Researcher: The target is a DUF3630 family protein from Fodinibius, possibly a single domain of it. The binder is a nanobody, numbered here straight along its chain.
Target sequence: MKNTNTVLIQKDNLCIEQCSCCDNIHLMYQSLLLKFTPESFADFEAALSKLDFENRAITFGDGTDKMLINTPQKEIQLCFTKKEFELLRQSLKEALLMLEVSHILYG
Starting nanobody: EVQLVESGGGLVQAGGSLRLSCAASGSISNAKMEGWYRQAPGKQRVVVASISIVGSTFYSNSVKGRFTISRDNAKNTVYLQMNSLKPEDTAVYYCWLFLPSKTLYWGQGTQVTVSS

Computed backbone of the complex, before any changes:
Amino acid sequence: MKNTNTVLIQKDNLCIEQCSCCDNIHLMYQSLLLKFTPESFADFEAALSKLDFENRAITFGDGTDKMLINTPQKEIQLCFTKKEFELLRQSLKEALLMLEVSHILYG
Amino acid sequence: EVQLVESGGGLVQAGGSLRLSCAASGSISNAKMEGWYRQAPGKQRVVVASISIVGSTFYSNSVKGRFTISRDNAKNTVYLQMNSLKPEDTAVYYCWLFLPSKTLYWGQGTQVTVSS
Repeated sequence: MKNTNTVLIQKDNLCIEQCSCCDNIHLMYQSLLLKFTPESFADFEAALSKLDFENRAITFGDGTDKMLINTPQKEIQLCFTKKEFELLRQSLKEALLMLEVSHILYG
Repeated sequence: EVQLVESGGGLVQAGGSLRLSCAASGSISNAKMEGWYRQAPGKQRVVVASISIVGSTFYSNSVKGRFTISRDNAKNTVYLQMNSLKPEDTAVYYCWLFLPSKTLYWGQGTQVTVSS
């Protein structure tokens, strides 16, 4: 039943699907479920692709480096290590590529 | 110009294994994504597996845990290892590649038949 969604990318702890009912895109990563329209998903990928972890990361008191990404809810920020950010950014890019491939194959 | 040639298909009993190969000729060093789709008689094409330029892999739910995609860049070859095969896996399997030009190529296919 839920398997009518198109899986764009699936990794160990990250999955991106497109819902067959409304074309919205669901990103499931760790504890997060982020929902997008196709347009806002492309905007999110574009925004992250402009960021450079080394230039934007904050060093916390325990010595760890993490990047903060704002959300529309000002009380909530996303907080990623370098590995998490790079995985997320690459997965968004791959999901957009799979949307293009799916469009050609399925039509 | 790119040509793709699939091989490794055949007849196998349920529970068996096959390894498909997809050899590419031509310039594929800039492929954005590569993968496999299958088509059974009278059915729609279904993407089975994909692999990105950086090695990230994706599988359809029907094959996850049973199939493994891999790439050998030195040989310009993509593989699909198929384990625990079921009669439902019977289909013609095509490899595909997607270029920056947004052109999708696929080969002539290789038949996989899984007997019960």
Where on the target does it sit?

Modeller: Mostly on a helix near the target's C-terminus. L97, M98, V101, I104 and L105 give it a greasy face, with K93, E94 and E100 adding charge. A neighbouring strand contributes V7, L8 and K11. Every structure here is computed, and every verdict on binding is a prediction read from a modelled interface, not a measurement; whether any design really binds is unknown.

Researcher: The first design carries Y59R, W96F and F98V. In the template, Y59 in CDR2 only grazes the target's Q10, while in CDR3 W96 packs against M98 and V101, and F98 against E100, V101 and I104. What happens?

Modeller: The combination is predicted to impair binding, so the template stays. The model finds no reliable placement for the new side chains. F98V gives up an aromatic ring over a greasy patch, which may contribute, but the three mutations aren't separated.

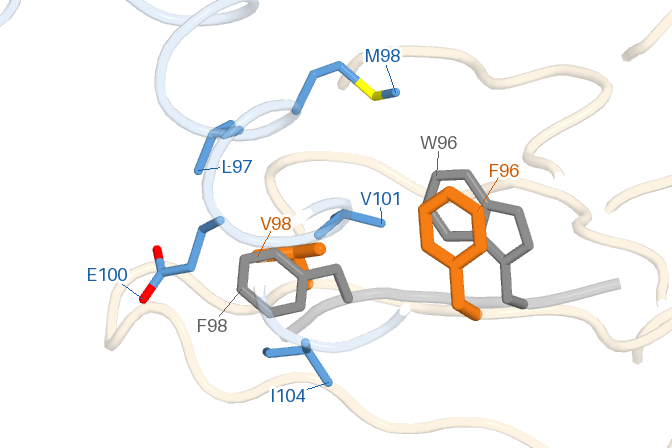
F98V and W96F near the target's L97, M98, E100, V101 and I104, with old side chains gray, new ones orange and target residues blue. Each close-up shows one of several predicted models, with close polar atoms joined by dashes; the discussion ignores those that don't recur across predictions.

Researcher: Next, S56G plus W96P. S56, in CDR2, hydrogen-bonds to the target's K11 and E94; W96 has the packing just described.

Modeller: This design ranks worse in the predictions, and the template is kept. No trustworthy contacts emerge for either new residue. Proline is much smaller than tryptophan and not aromatic, so lost packing is a plausible cause, though S56G could share the blame.

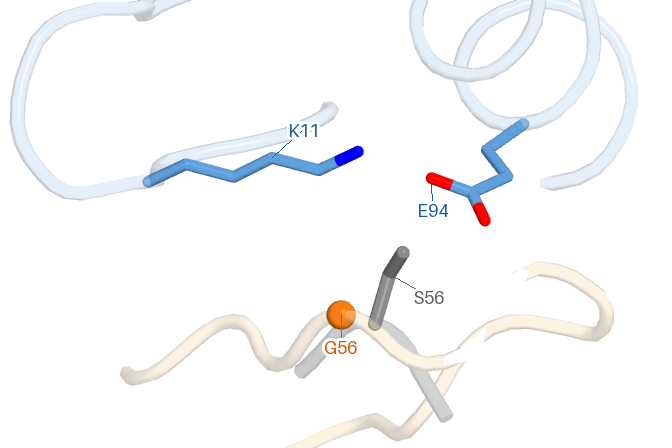
S56G laid onto the earlier design's pose, with the target's K11 and E94.

Researcher: And K32L + S56A + F98N? K32 in CDR1 lies against the target's L97, and S56 and F98 are as before.

Modeller: Predicted binding is reduced; the template doesn't change. Again the modelled pose is too uncertain to read contacts from. A polar asparagine is probably a poor swap for phenylalanine beside V101 and I104, but the other two mutations came along with it.

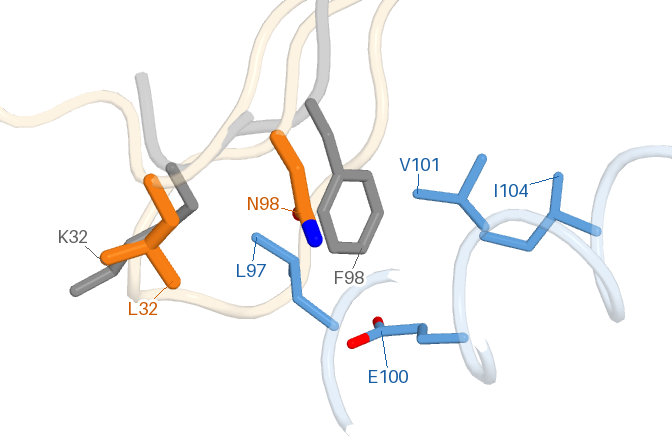
F98N and K32L near the target's L97, E100, V101 and I104.

Researcher: Then F58L with L104N. F58, in CDR2, covers the target's V7, L8, I9 and M98; L104, in CDR3, packs on I104 and L105.

Modeller: Together they are predicted to be damaging, and the template holds. Neither replacement gets a dependable position. L104N sets a polar group against greasy residues, a likely cost, but F58L isn't cleared.

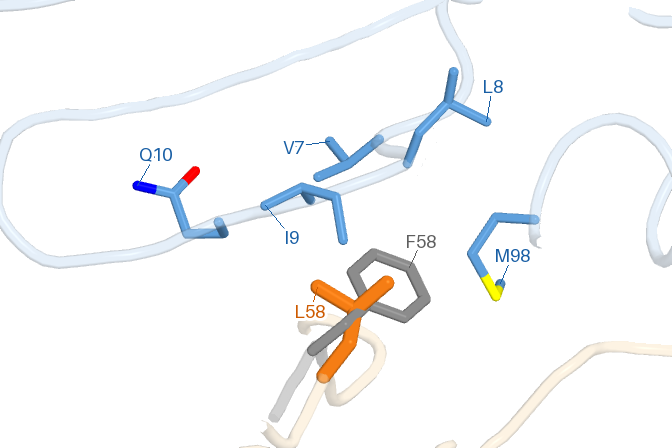
F58L near the target's V7, L8, I9, Q10 and M98.

Researcher: What about K32V + S52K + F98N? S52 in CDR2 hydrogen-bonds to the target's E94 and packs on it; K32 touches L97, and F98 has its helix contacts.

Modeller: This one also ranks worse by prediction, leaving the template in place. The pose is unsettled. Lysine's charge should suit E94, so S52K gives no obvious explanation; F98N, with its polar side chain on a greasy surface, is a more natural suspect, still unproven.

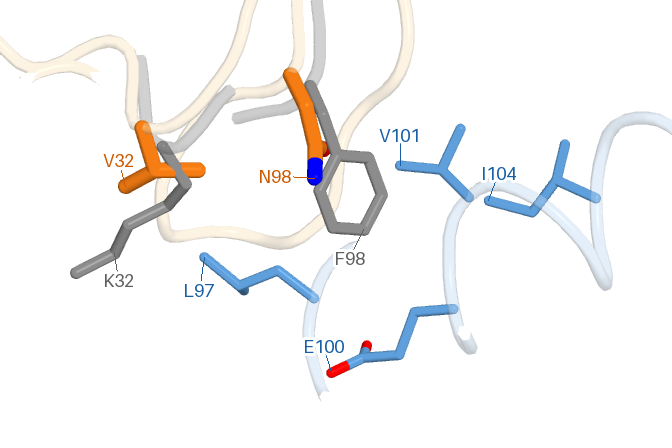
F98N and K32V laid onto the earlier design's pose, with the target's L97, E100, V101 and I104.

Researcher: Now S56A + T57N + Y59F, all in CDR2. S56 has its hydrogen bonds to the target's K11 and E94, while T57 and Y59 merely graze Q10.

Modeller: Predicted binding is unchanged, so the template is retained. A56 and F59 hold no lasting contact with the target, but N57 packs on I9 and pairs backbone to backbone with Q10. That gain may offset the lost serine bonds.

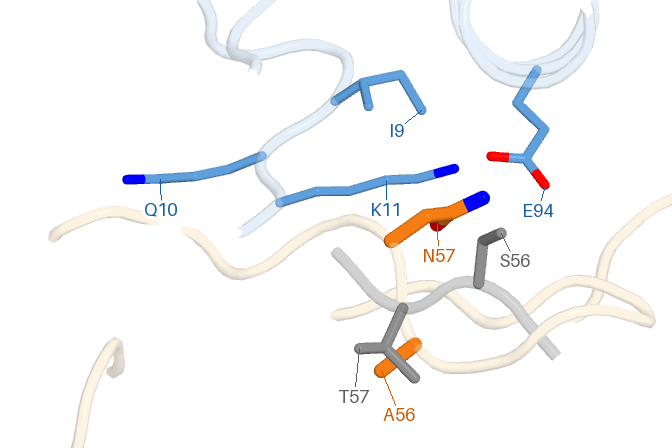
T57N and S56A near the target's I9, Q10, K11 and E94.

Researcher: Consider M33R + V54S + S56Y. M33, in CDR1, packs on the target's E94, L97 and M98; V54, in CDR2, rests on Q90; S56 bonds to K11 and E94.

Modeller: The set is predicted to impair binding, and the template stands. The new contacts can't be read with confidence. Arginine could find E94 attractive, yet its charge fits poorly beside L97 and M98, which may be part of the problem.

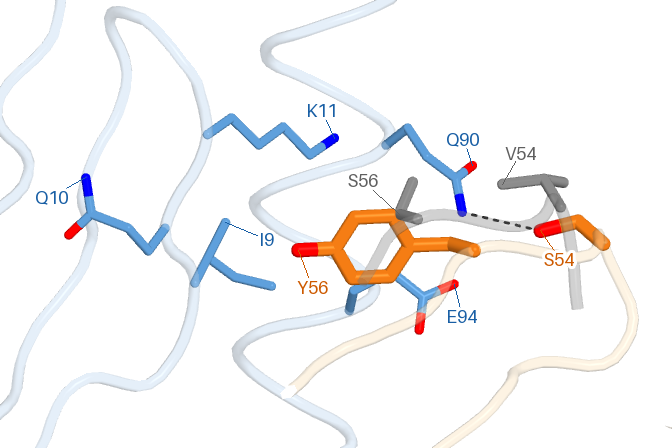
S56Y and V54S near the target's I9, Q10, K11, Q90 and E94.

Researcher: How about V54G + F98Y + L99F? V54 touches the target's Q90, F98 packs on E100, V101 and I104, and L99 in CDR3 has no steady contact.

Modeller: It is predicted to be tolerated, about level with the template, which remains. Y98 packs on L97, E100 and V101 and hydrogen-bonds to E100, as its added hydroxyl allows. G54 and F99 make no steady contact. Elsewhere, R45 gains packing on Y106 and V47 on M98, while K102 loses its packing on E100.

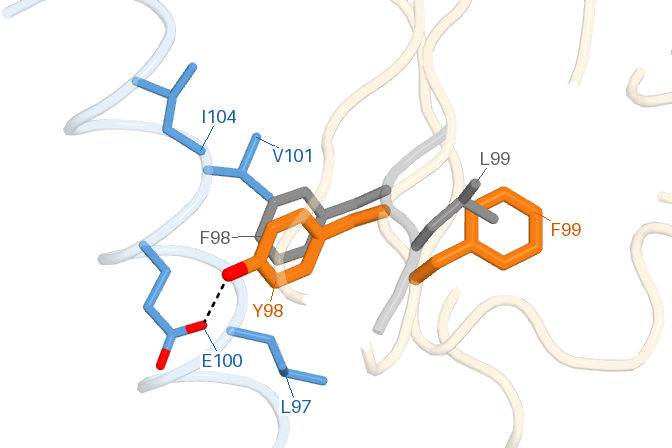
F98Y and L99F near the target's L97, E100, V101 and I104.

Researcher: Next is K32E + F58W + F98Y. K32 packs on the target's L97, F58 on V7, L8, I9 and M98, and F98 on E100, V101 and I104.

Modeller: Predicted binding is improved, and this design becomes the template. E32 forms a salt bridge with K93 and still packs on L97. W58's side chain hydrogen-bonds to the backbone of V7 and L8 and packs on L8 and M98. Y98 bonds to E100 and packs on L97, E100, V101 and I104. W106 gains L105, while S56 loses K11. The added polar contacts alongside kept packing may explain the gain, with credit shared.

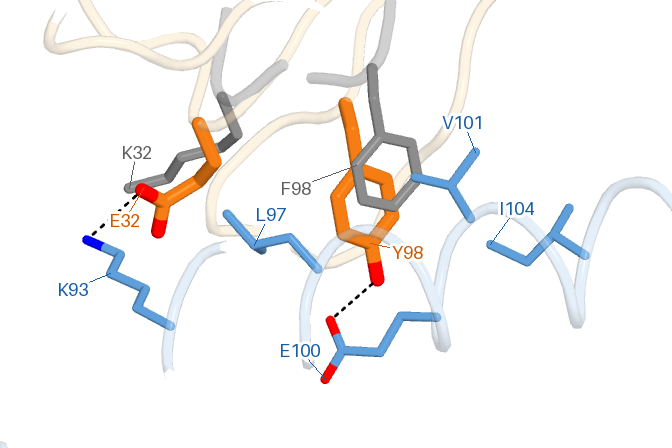
F98Y and K32E near the target's K93, L97, E100, V101 and I104.

Researcher: On that template, M33L + V54G. M33 packs on the target's E94, L97 and M98, and V54 on Q90.

Modeller: No real change is predicted, so the template carries on. L33 keeps L97 and M98 but drops E94; G54 hardly reaches Q90. Leucine is still greasy, which probably preserves the main packing.

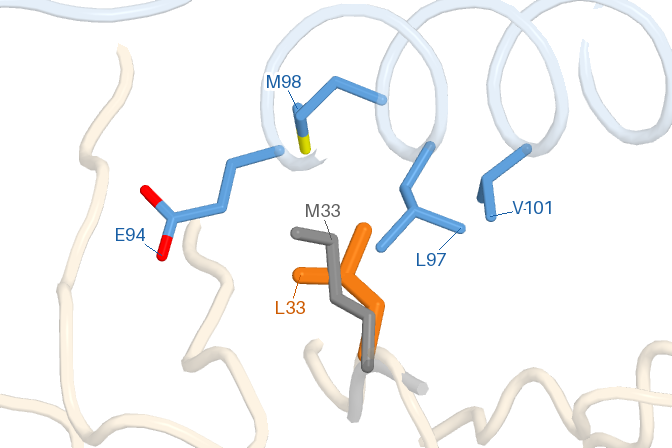
M33L near the target's E94, L97, M98 and V101.

Researcher: And M33R with S56D? M33 has the same contacts, and S56 now hydrogen-bonds only to the target's E94.

Modeller: The pair ranks far worse in the predictions; the template is untouched. No firm pose results. S56D puts a negative charge near the negative E94, so repulsion is likely, although M33R may be hurting as well.

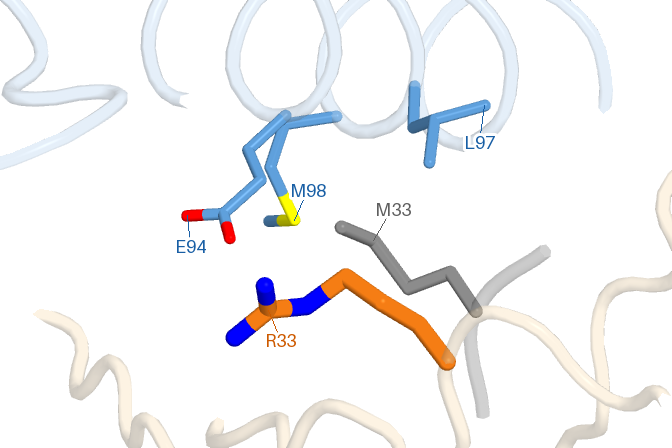
M33R near the target's E94, L97 and M98.

Researcher: Try M33L + S56N, starting from those same contacts.

Modeller: This is predicted to be advantageous, and it becomes the new template. L33 packs on L97 and M98. N56 keeps the hydrogen bond to E94 and adds packing on it, perhaps because asparagine is larger than serine yet still polar. The two mutations aren't tested apart.

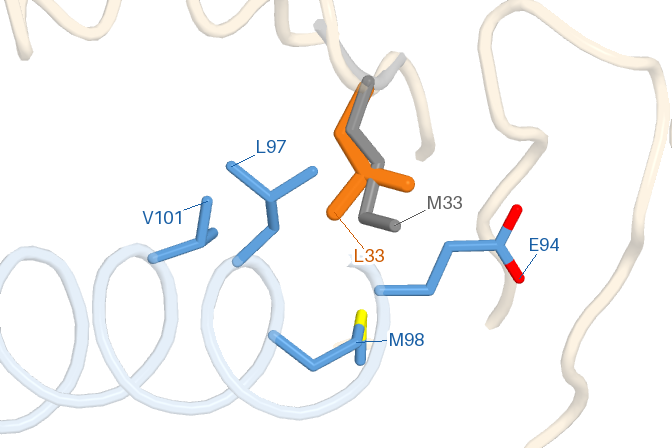
M33L near the target's E94, L97, M98 and V101.

Researcher: What of L33M + S52T? L33 packs on the target's L97 and M98; S52 hydrogen-bonds to E94 and packs on it.

Modeller: Predicted binding is reduced, so L33 and S52 stay in the template. M33 makes the same contacts as L33. T52 packs on E94 without the hydrogen bond, and V54 loses Q90. The missing bond may matter, but L33M can't be ruled out.

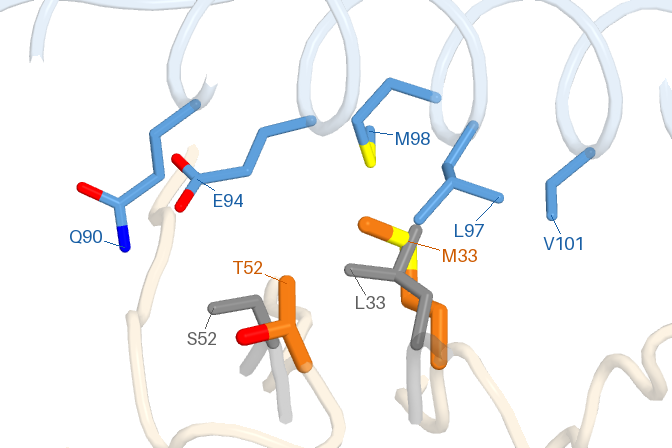
L33M and S52T near the target's Q90, E94, L97, M98 and V101.

Researcher: Now W96G and L104G together. W96 packs on the target's V101, and L104 on V101, I104 and L105.

Modeller: They are predicted to be severely damaging, and the template is kept. The model can't place the altered loop convincingly. Glycine has no side chain to cover the greasy helix, which probably accounts for much of the loss.

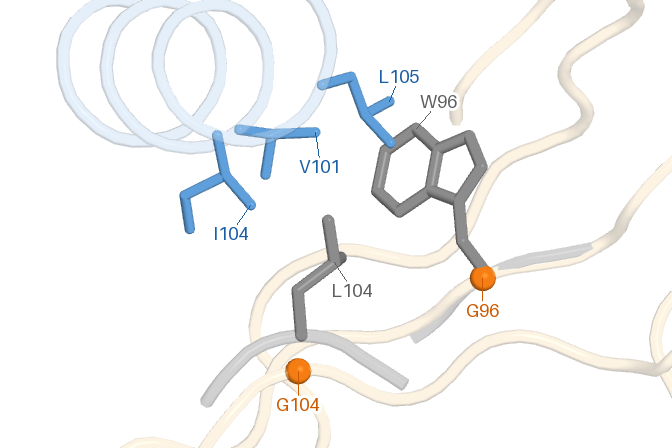
L104G and W96G laid onto the earlier design's pose, with the target's V101, I104 and L105.

Researcher: Then S50E + S52H in CDR2. S50 barely meets the target's M98, and S52 bonds to and packs on E94.

Modeller: The design ranks better by prediction and takes over as the template. E50 packs on M98, and H52 on E94 and M98, though the serine's hydrogen bond is gone and W106 loses L105. Larger side chains covering more of the helix may outweigh those losses.

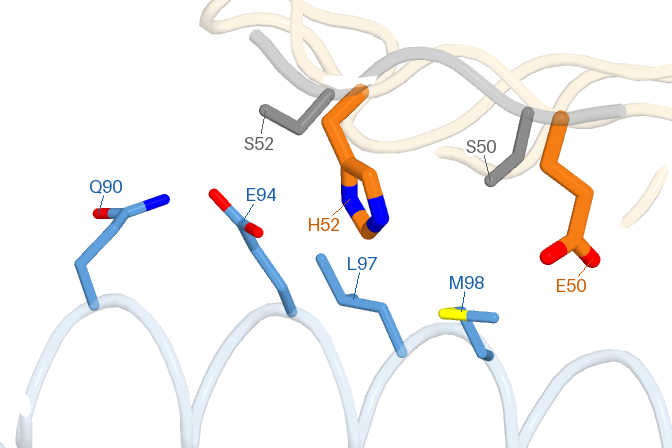
S52H and S50E near the target's Q90, E94, L97 and M98.

Researcher: W96Y + L99F comes next. W96 packs on the target's V101 and L105; L99 has no steady contact.

Modeller: Predicted binding is unchanged, and the template stays. Y96 keeps both contacts, probably because it is still a large aromatic, and F99 adds none. R45 gains Y106, while E50 loses M98.

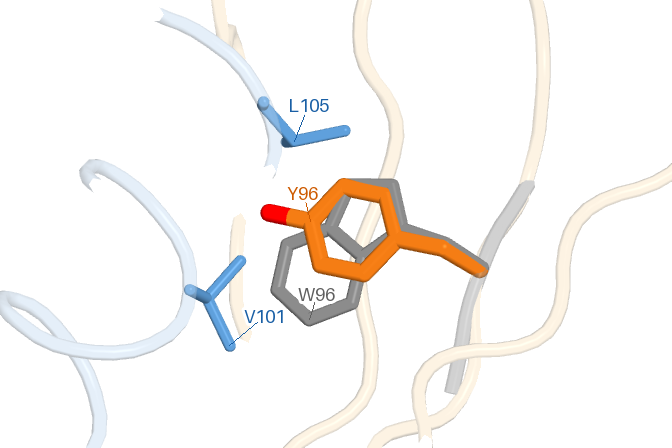
W96Y near the target's V101 and L105.

Researcher: And L33G + H52D? L33 packs on the target's L97, M98 and V101, and H52 on E94 and M98.

Modeller: Binding is predicted to be strongly impaired, so the template survives. Neither new residue has a reliable pose. H52D brings a negative charge close to E94, a likely penalty, while L33G also removes a greasy side chain.

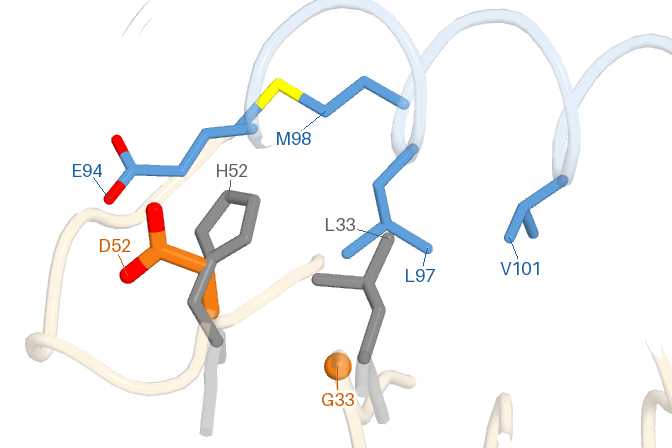
H52D and L33G near the target's E94, L97, M98 and V101.

Researcher: Which design is best overall?

Modeller: The template that carries K32E, M33L, S50E, S52H, S56N, F58W and F98Y. It is predicted to bind far better than the starting nanobody.
Best design: EVQLVESGGGLVQAGGSLRLSCAASGSISNAELEGWYRQAPGKQRVVVAEIHIVGNTWYSNSVKGRFTISRDNAKNTVYLQMNSLKPEDTAVYYCWLYLPSKTLYWGQGTQVTVSS

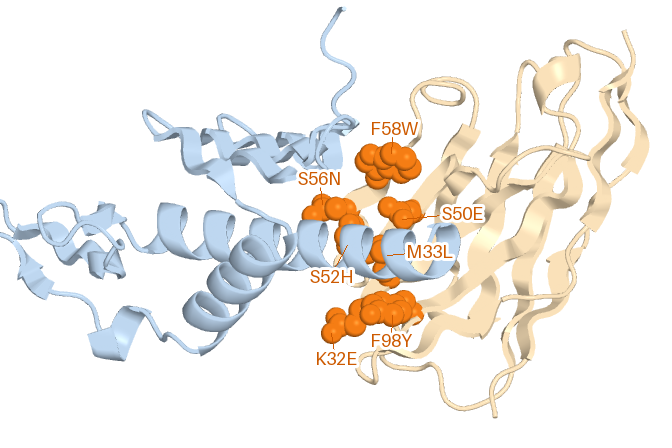
The whole final complex, target pale blue and binder pale orange, with side chains that differ from the start as orange spheres.

Researcher: So what does this target want from a binder?

Modeller: The predictions favor a greasy, largely aromatic surface over the helix, edged with matched polar groups. Position 98 suits an aromatic, with tyrosine adding a bond to the target's E100; valine and asparagine appear only in losing sets. At 96, tryptophan or tyrosine serves, while glycine and proline fall in losing sets. Leucine at 104 covers I104 and L105, and methionine or leucine at 33 covers L97 and M98; arginine or glycine at 33 goes with losses.

Around that core, E32 pairs with K93, K102 with E100, and W58 reaches the strand at V7 and L8. Near E94, N56 and H52 belong to improved designs, whereas aspartate at either position comes with a large predicted loss. So avoid negative charge facing E94, and polar or very small residues where the helix is greasy. Most mutations came in groups, so these are leanings rather than isolated effects.